# Reshaping a nanobody against Treponema dephospho-CoA kinase

Our target was Treponema dephospho-CoA kinase, the enzyme that completes coenzyme A synthesis. The site was a largely helical surface with some strand and loop.

The target sequence: MILCVTGPMAAGKNAVCRILEERGFIALDADRQVHGAIEKAAPEIIKTFSKEANAQNITLTDKNERINRRELGRLLFTSKDLLAKQERIVYPVIIEETKRFIQKQQEQKKEADIILNATVLYKTPELLRLCKYIIYVDAPKITRIVRALKRDRMPLRQILSRFATQKGLFSEYKKTGVPIIKITNAGSEKKLKSAIKSLSILQ

The starting nanobody: QVQLQESGGGLVQAGGSLRLSCAVSGITVSFASMYWYRQAPGKQRELVAIIGLFGTLIYADSAKGRFTISRDNTKNTVYLQMDNLKPEDTAVYYCNAHADYVDYWGQGTQVTVSS

The predicted pose of the binder on its target:
């Protein structure tokens, strides 16, 4: 079966993915993979955005003509219309390559157990419809702040910015109609393992 | 430029052991899903072992209990220890990495197990 594993920053979705991987699931981290999709789409990104980037003194490529993702992000942050254009370019690549990864695993095992580990998989409804369930990993806000400060060594300003951009994340997944299993990761790893082991979908 | 280079293949008698190495450059093995495949003459390529994205070791049924996949992050290298080899294990063995939506393949190394 294919599962979407998602959740806000510092909720512990990677810990859930590790526990599921120990049960035979094979994971794709779509958030880590996105820069490969950007590089595959680089000619179209450059063609589409060079005029707007030049107008804002933003250089879209580095000295090797690879996409500078930080500079691209700066440009896209300025306009919802530019972000929508980029998504129309990049999401088809993400969909095709994620399906290719799934097919690769299914060629080895007919009903391969697969995790799509992603924050914003709801933005690719075609991929989300392949998932039987959404595992939404959450934790209390205070717990997530402490984890981000101490374990991830993230500055507080960056933490608050990320929390603001992730407002309504659960609501976006509820809108999709895919069944959601909410897991609260507020305690020990032992408790988390027990909660996952008891999930009826894994029986 | 990403490159995967297998080594350690050769001829071995049944019951023997070999250790395959996959030296990787251009990506970091700890950030990729790493695979060993094999292909015997006239057959399709089949999975042997995986190091999952979160470090979990996964084996095909044909490899369980005899083969061990591992990695050395300081050398950026993945290994396949093959023990109690059988003639049926004769194949070209391929290292594969999945990173950045790309599947990278090595050239393969021949393993031949004589009876």
């Amino acid at each position: 079966m294919i599962l979407c594993v998602t959740g806000p920053m510092a909720a512990g979705k990677n810990a859930v993915c590790r526990i599921l991987e120990e049960r035979g699931f094979i994971a794709l981290d779509a958030d880590r993979q996105v820069h490969g999709a950007i590089e595959k789409a680089a000619p179209e990104i450059i063609k589409t955005f060079s005029k707007e980037a030049n107008a804002q003194n933003i250089t879209l490529t580095d000295k090797n003509e690879r996409i500078n993702r930080r500079e691209l992000g700066r440009l896209l942050f300025t306009s919802k219309d530019l972000l929508a254009k980029q998504e129309r370019i990049v999401y088809p690549v993400i969909i095709e390559e994620t399906k290719r990864f799934i097919q690769k695993q299914q060629e080895q095992k007919k009903e391969a157990d697969i995790i799509l580990n992603a924050t914003v998989l709801y933005k690719t409804p075609e991929l989300l419809r392949l998932c039987k369930y959404i595992i939404y990993v959450d934790a209390p806000k205070i717990t997530r702040i402490v984890r981000a400060l101490k374990r991830d060594r993230m500055p507080l300003r960056q933490i608050l910015s990320r929390f603001a951009t992730q407002k309504g994340l659960f609501s976006e997944y509820k809108k999709t109609g895919v069944p959601i299993i909410k897991i609260t990761n507020a305690g020990s790893e032992k408790k988390l393992k027990s909660a996952i082991k008891s999930l009826s979908i894994l029986q | 430029q990403v490159q995967l280079q297998e080594s350690g293949g050769g001829l071995v008698q049944a019951g023997g052991s070999l250790r395959l190495s996959c030296a990787v450059s251009g990506i970091t093995v700890s950030f990729a899903s790493m695979y060993w495949y094999r292909q015997a003459p006239g057959k399709q390529r089949e999975l042997v072992a995986i190091i999952g994205l979160f470090g979990t070791l996964i084996y095909a049924d044909s490899a369980k209990g005899r083969f061990t996949i591992s990695r050395d992050n300081t050398k950026n290298t993945v290994y396949l220890q093959m023990d109690n080899l059988k003639p049926e294990d004769t194949a070209v063995y391929y290292c594969n990495a999945h990173a950045d939506y790309v599947d990278y393949w090595g050239q393969g190394t021949q393993v031949t197990v004589s009876s």

Both chains were numbered sequentially, without an antibody scheme. At the start, the binder's CDR2 loop lay against target Glu21, CDR3 reached target Gln33, and CDR1, CDR3 and framework residues surrounded target Lys104. All structures and binding effects here were computed, not measured. Each mutant was made from, and compared with, the best design so far, which we'll call the baseline.

## 1. A99K

Under A99K, predicted affinity went up, and this mutant became the baseline. Alanine and lysine alike only grazed target Gln33 from CDR3, so direct contacts did not explain the gain. Nearby, binder His98 picked up target Leu28, while the loop lost its backbone hydrogen bonds to Gln33.

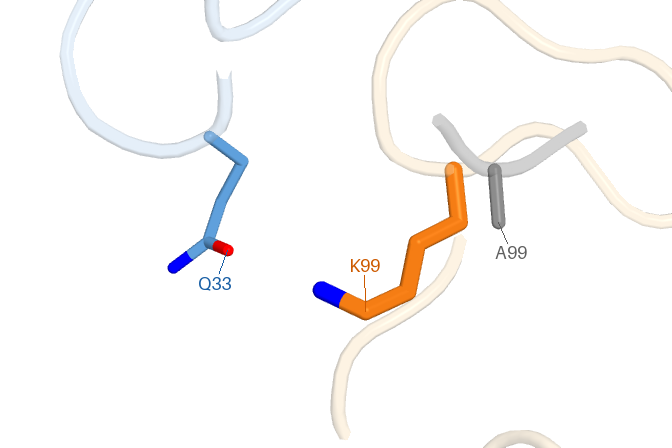
A99K beside target Gln33, with the old side chain gray, the new one orange and the target blue. The close-ups each come from a single predicted structure, whose polar contacts are dashed; the discussion ignores those that don't recur across predictions.

## 2. H98W

With H98W, the binder's modelled hold was essentially unchanged, so the baseline stayed. In CDR3, histidine had touched target Leu28 and Phe101; the larger tryptophan lay against Arg100, Phe101 and Lys104. Contacts elsewhere came and went, perhaps cancelling out.

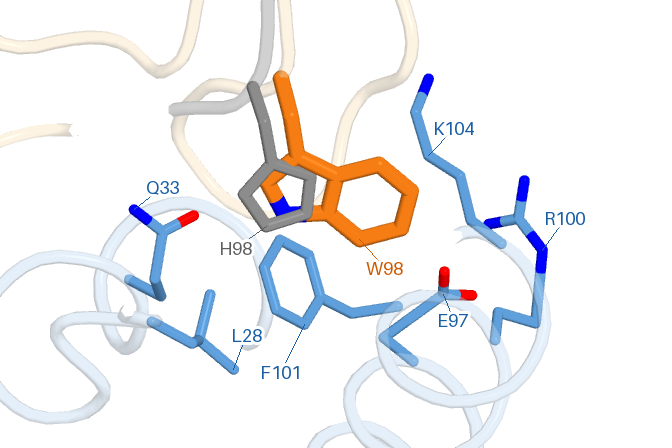
H98W among target Leu28, Arg100, Phe101 and Lys104.

## 3. V102R

As long as V102R was included, the binder was predicted to outbind the baseline, and the mutation was kept. Both side chains rested on target Lys40, where arginine brought like charges together. The benefit may have been indirect: CDR3 regained its backbone hydrogen bonds to target Gln33, and binder Tyr35 its bond to target Gln105.

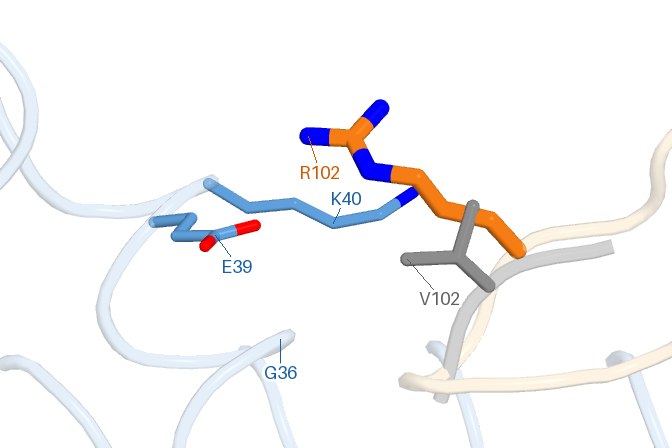
V102R near target Gly36, Glu39 and Lys40.

## 4. D100N

It seemed that D100N left computed affinity far lower, so aspartate stayed. Asparagine preserved this CDR3 position's backbone hydrogen bond to target Gln33, and binder Arg102 even gained a salt bridge to target Glu39. The negative charge may have mattered, but the contacts did not show why.

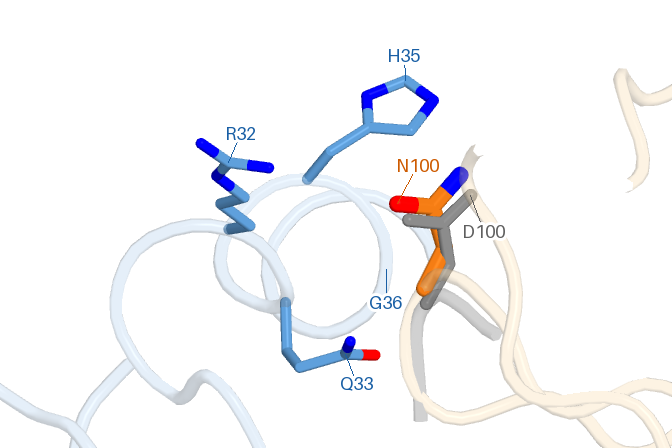
D100N beside target Arg32, Gln33 and His35.

## 5. Y35G

Under Y35G, predicted affinity fell sharply, and the mutant was dropped. The CDR1 tyrosine had leaned on target Lys104 and hydrogen-bonded to Gln105. Glycine had no side chain for either job, which may be why no reliable binding arrangement emerged.

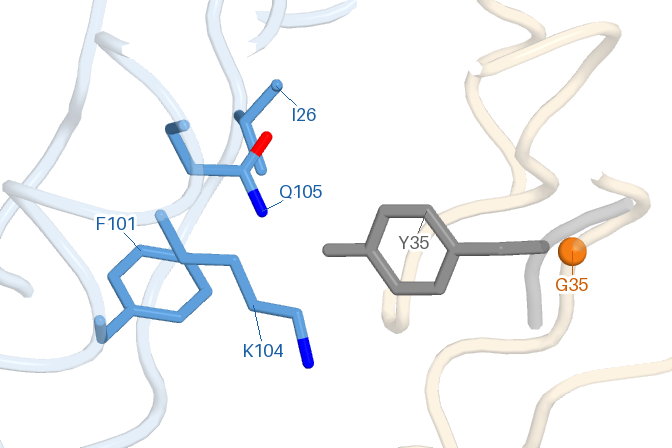
Y35G with target Ile26, Phe101, Lys104 and Gln105.

## 6. Y35W and I50Y

With Y35W and I50Y, the modelled hold loosened greatly, and neither was kept. Tryptophan touched target Ile26, Phe101 and Gln105 but gave up tyrosine's hydrogen bond and its Lys104 contact. Binder Asn96 also lost its bond to that lysine. In CDR2, position 50 met target Ile26 before and after. Either mutation could have contributed.

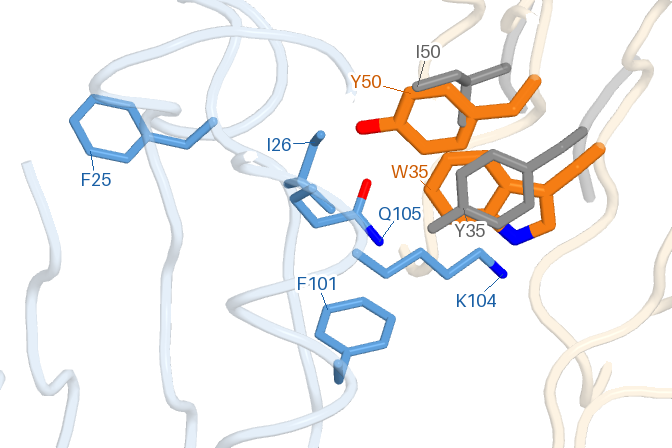
Y35W and I50Y near target Ile26, Phe101, Lys104 and Gln105.

## 7. G52H and D100Q

As long as it carried G52H and D100Q, the binder was expected to fall far short of the baseline, which stood. Binder Gly52 had skimmed target Glu21, and binder Asp100 had made a backbone bond with target Gln33. The mutant could not be placed reliably, so crowding in CDR2 and lost charge in CDR3 were only guesses.

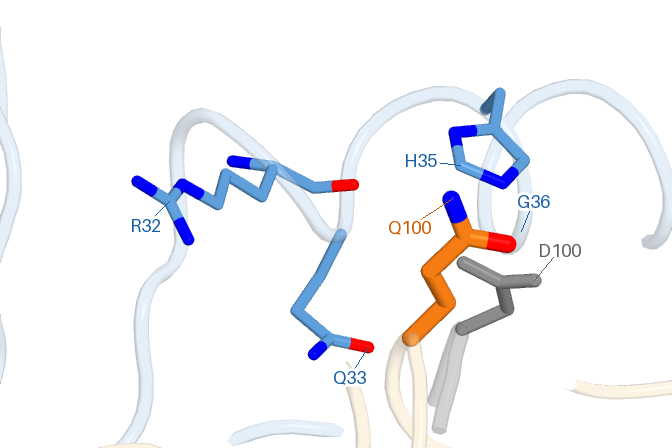
D100Q, with the mutant laid onto the earlier pose, beside target Arg32, Gln33 and His35.

## 8. G52L and Y101F

It appeared that G52L and Y101F left predicted affinity much lower, and both were discarded. Binder Tyr101 had nestled among target Leu28, Ala37, Ile94 and their neighbours, hydrogen-bonding to Thr98. Phenylalanine lacked the hydroxyl, while leucine added bulk near target Glu21. The pair gave no trustworthy pose, and their effects could not be separated.

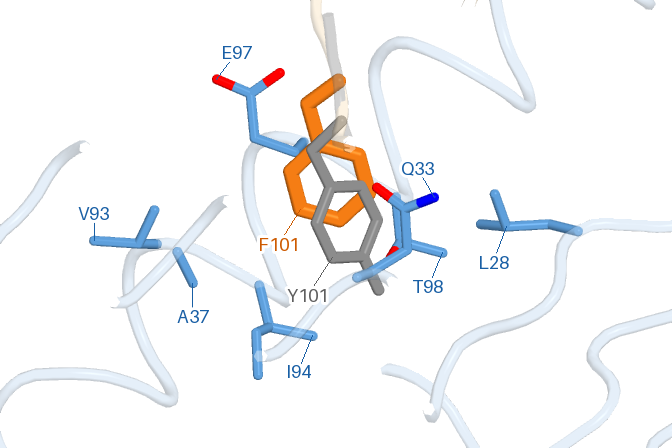
Y101F among target Leu28, Gln33, Ala37, Ile94 and Thr98.

## 9. T56G and H98W

Under T56G and H98W, computed affinity rose, giving us a new baseline. In CDR2, glycine shed threonine's side-chain contacts with target Glu21 and Glu22 but kept the backbone bond to Glu21. Tryptophan again covered target Arg100, Phe101 and Lys104, and binder Tyr37 gained a hydrogen bond to that lysine. H98W alone had been neutral on an earlier baseline, suggesting that glycine or the combination mattered.

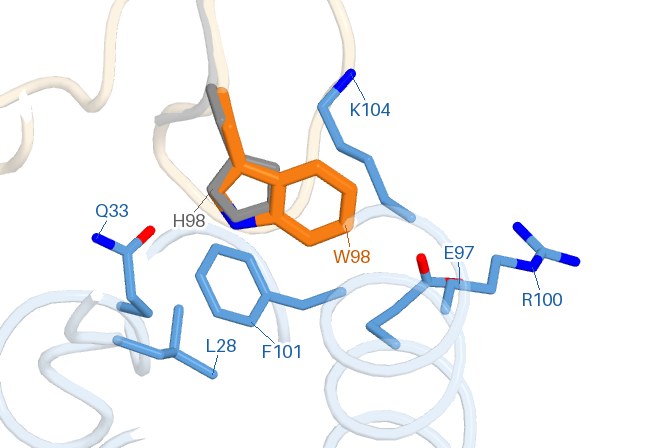
H98W with target Glu97, Arg100, Phe101 and Lys104.

## 10. G56L

With G56L, the predicted hold became far looser, so glycine remained. The binder adopted a different pose, with leucine against target Ile38 and this position's backbone bond to Glu21 gone. Since threonine and glycine had both fitted, leucine was perhaps too bulky for the original arrangement.

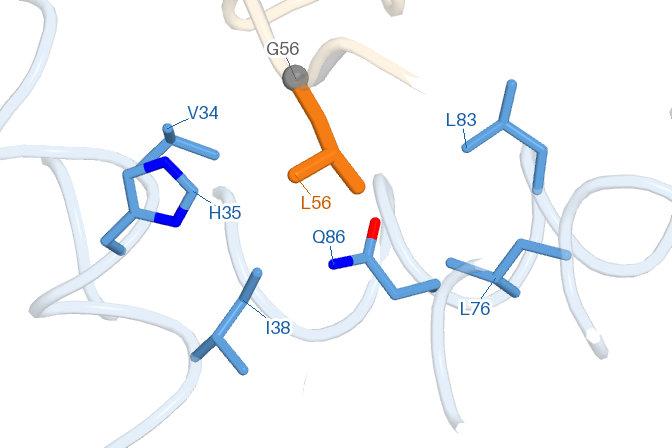
G56L, with the old binder laid onto the new pose, near target Val34, His35 and Ile38.

## 11. W98E

As long as W98E was present, the binder was predicted to trail the baseline badly, so tryptophan stayed. Glutamate retained only target Phe101, and binder Tyr35 and Tyr37 lost their hydrogen bonds to target Gln105 and Lys104. Despite the positive charges nearby, this patch seemed to prefer a ring, whether histidine's or tryptophan's.

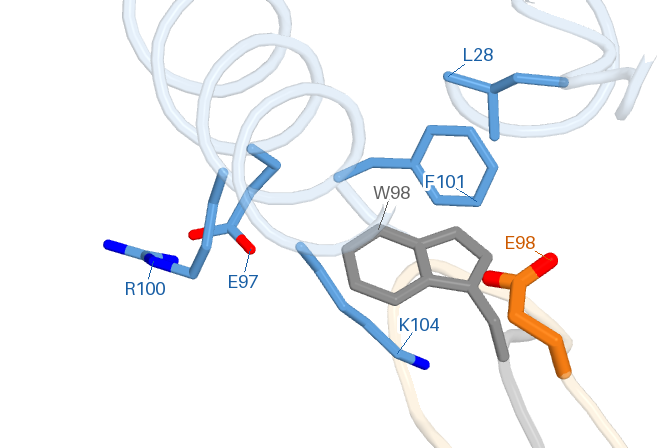
W98E facing target Glu97, Arg100, Phe101 and Lys104.

## 12. Y35W

It seemed that Y35W alone left modelled affinity lower, and it was set aside. Tryptophan exchanged target Lys104 and Gln105 for Ile26, while binder framework residues Tyr37 and Leu47 lost contact with target Gln108. Tyrosine's size and hydroxyl probably suited this spot better than either glycine or a larger ring.

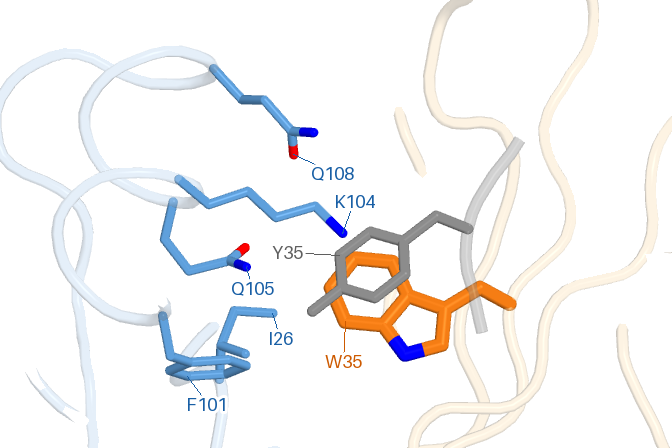
Y35W near target Ile26, Lys104, Gln105 and Gln108.

## 13. F54M and N96Q

Under F54M and N96Q, predicted affinity dropped steeply, and neither went forward. Binder Phe54 had sat among target Asn14, Cys17, Arg18, Glu21 and Ala27, while binder Asn96 had bonded to target Lys104. Losing the ring or lengthening the amide could have hurt, but there was no dependable structure to inspect.

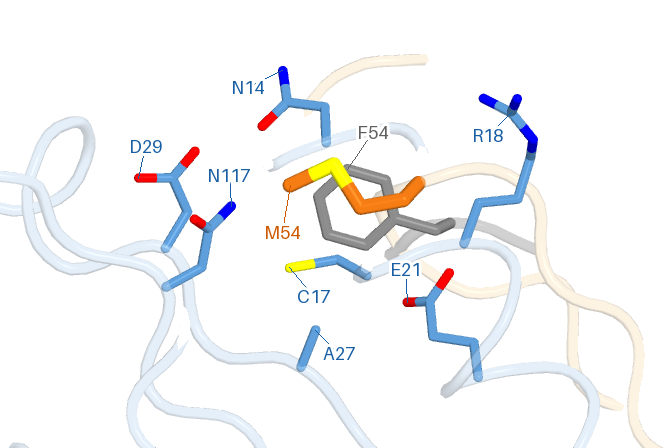
F54M among target Asn14, Cys17, Arg18, Glu21 and Ala27.

## 14. I58L and Y101H

With I58L and Y101H, the computed hold weakened greatly, and the baseline stood. Binder Ile58 had touched target Gly24, and binder Tyr101 had bonded to target Thr98. No convincing pose emerged. Histidine may have been too short for tyrosine's niche, although position 101 was never changed alone.

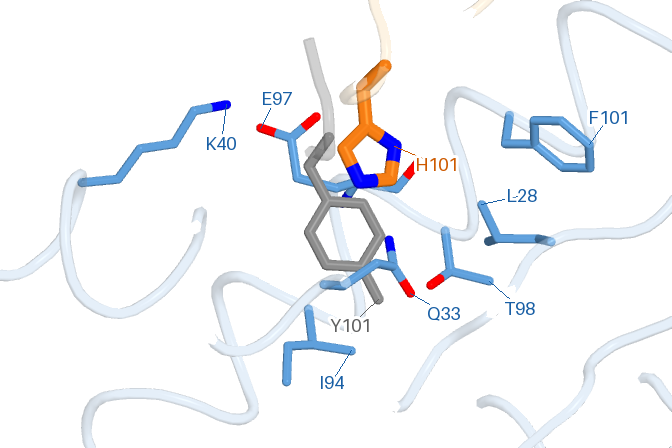
Y101H among target Leu28, Gln33, Ile94, Glu97 and Thr98.

## 15. I58V

As long as I58V was included, the binder was expected to underperform the baseline, so it was not adopted. Valine met target Gly24 from CDR2 just as isoleucine had. The contacts left the loss unexplained, though a smaller side chain may have buried less surface.

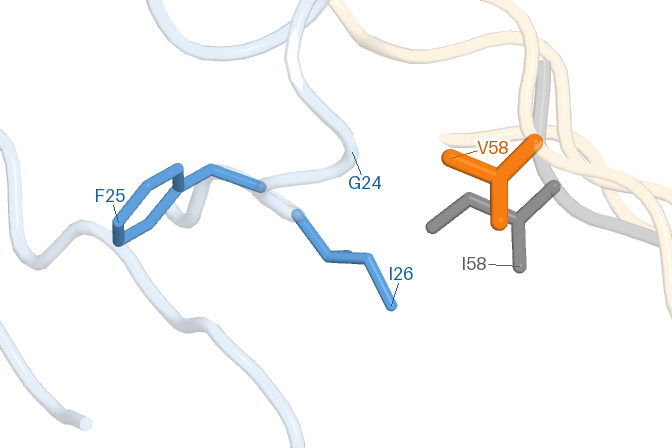
I58V beside target Gly24, Phe25 and Ile26.

## 16. I58R and K99A

It appeared that I58R and K99A left predicted affinity higher, and both were kept. Arginine retained target Gly24, extended to Ile26 and hydrogen-bonded to Gln108, as a long chain with a polar tip can. Position 99, back to alanine, still only brushed target Gln33. Arginine was the more visible explanation, but no mutant isolated it.

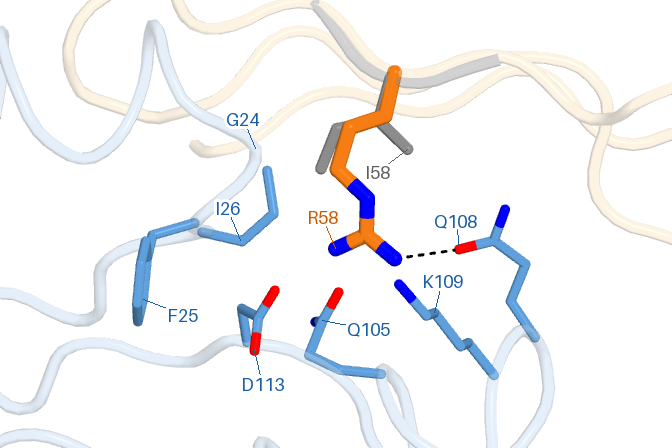
I58R with target Gly24, Ile26 and Gln108.

## What the predictions favored

That last mutant was the best overall, predicted to bind far better than the start. It carried T56G, I58R, H98W and V102R.

Its sequence: QVQLQESGGGLVQAGGSLRLSCAVSGITVSFASMYWYRQAPGKQRELVAIIGLFGGLRYADSAKGRFTISRDNTKNTVYLQMDNLKPEDTAVYYCNAWADYRDYWGQGTQVTVSS

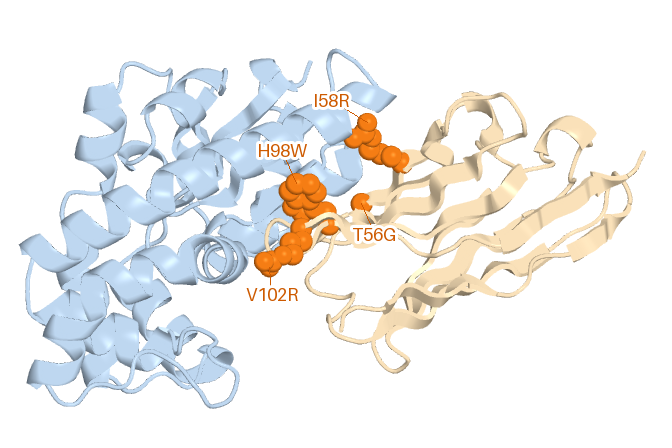
The final complex, with the target pale blue, the binder pale orange and side chains that differ from the start as orange spheres.

So what did this target want? The predictions favored a binder built around aromatic residues: Phe54 against target Cys17 and Arg18, Tyr101 bonded to target Thr98, Tyr35 bonded to target Gln105, and a ring at 98 on target Phe101. The mutational evidence for Phe54 and Tyr101 came only from paired changes. Around these, the CDR2 backbone held target Glu21, while binder Tyr37, Asn96 and Asp103 gave target Lys104 polar partners.

Elsewhere on the binder, the predictions favored aspartate at 100, arginine at 102 and, within paired changes, glycine at 56 and arginine at 58. They argued against glycine or tryptophan at 35, leucine at 56, valine at 58, glutamate at 98, asparagine at 100 and, less certainly, added bulk at 52.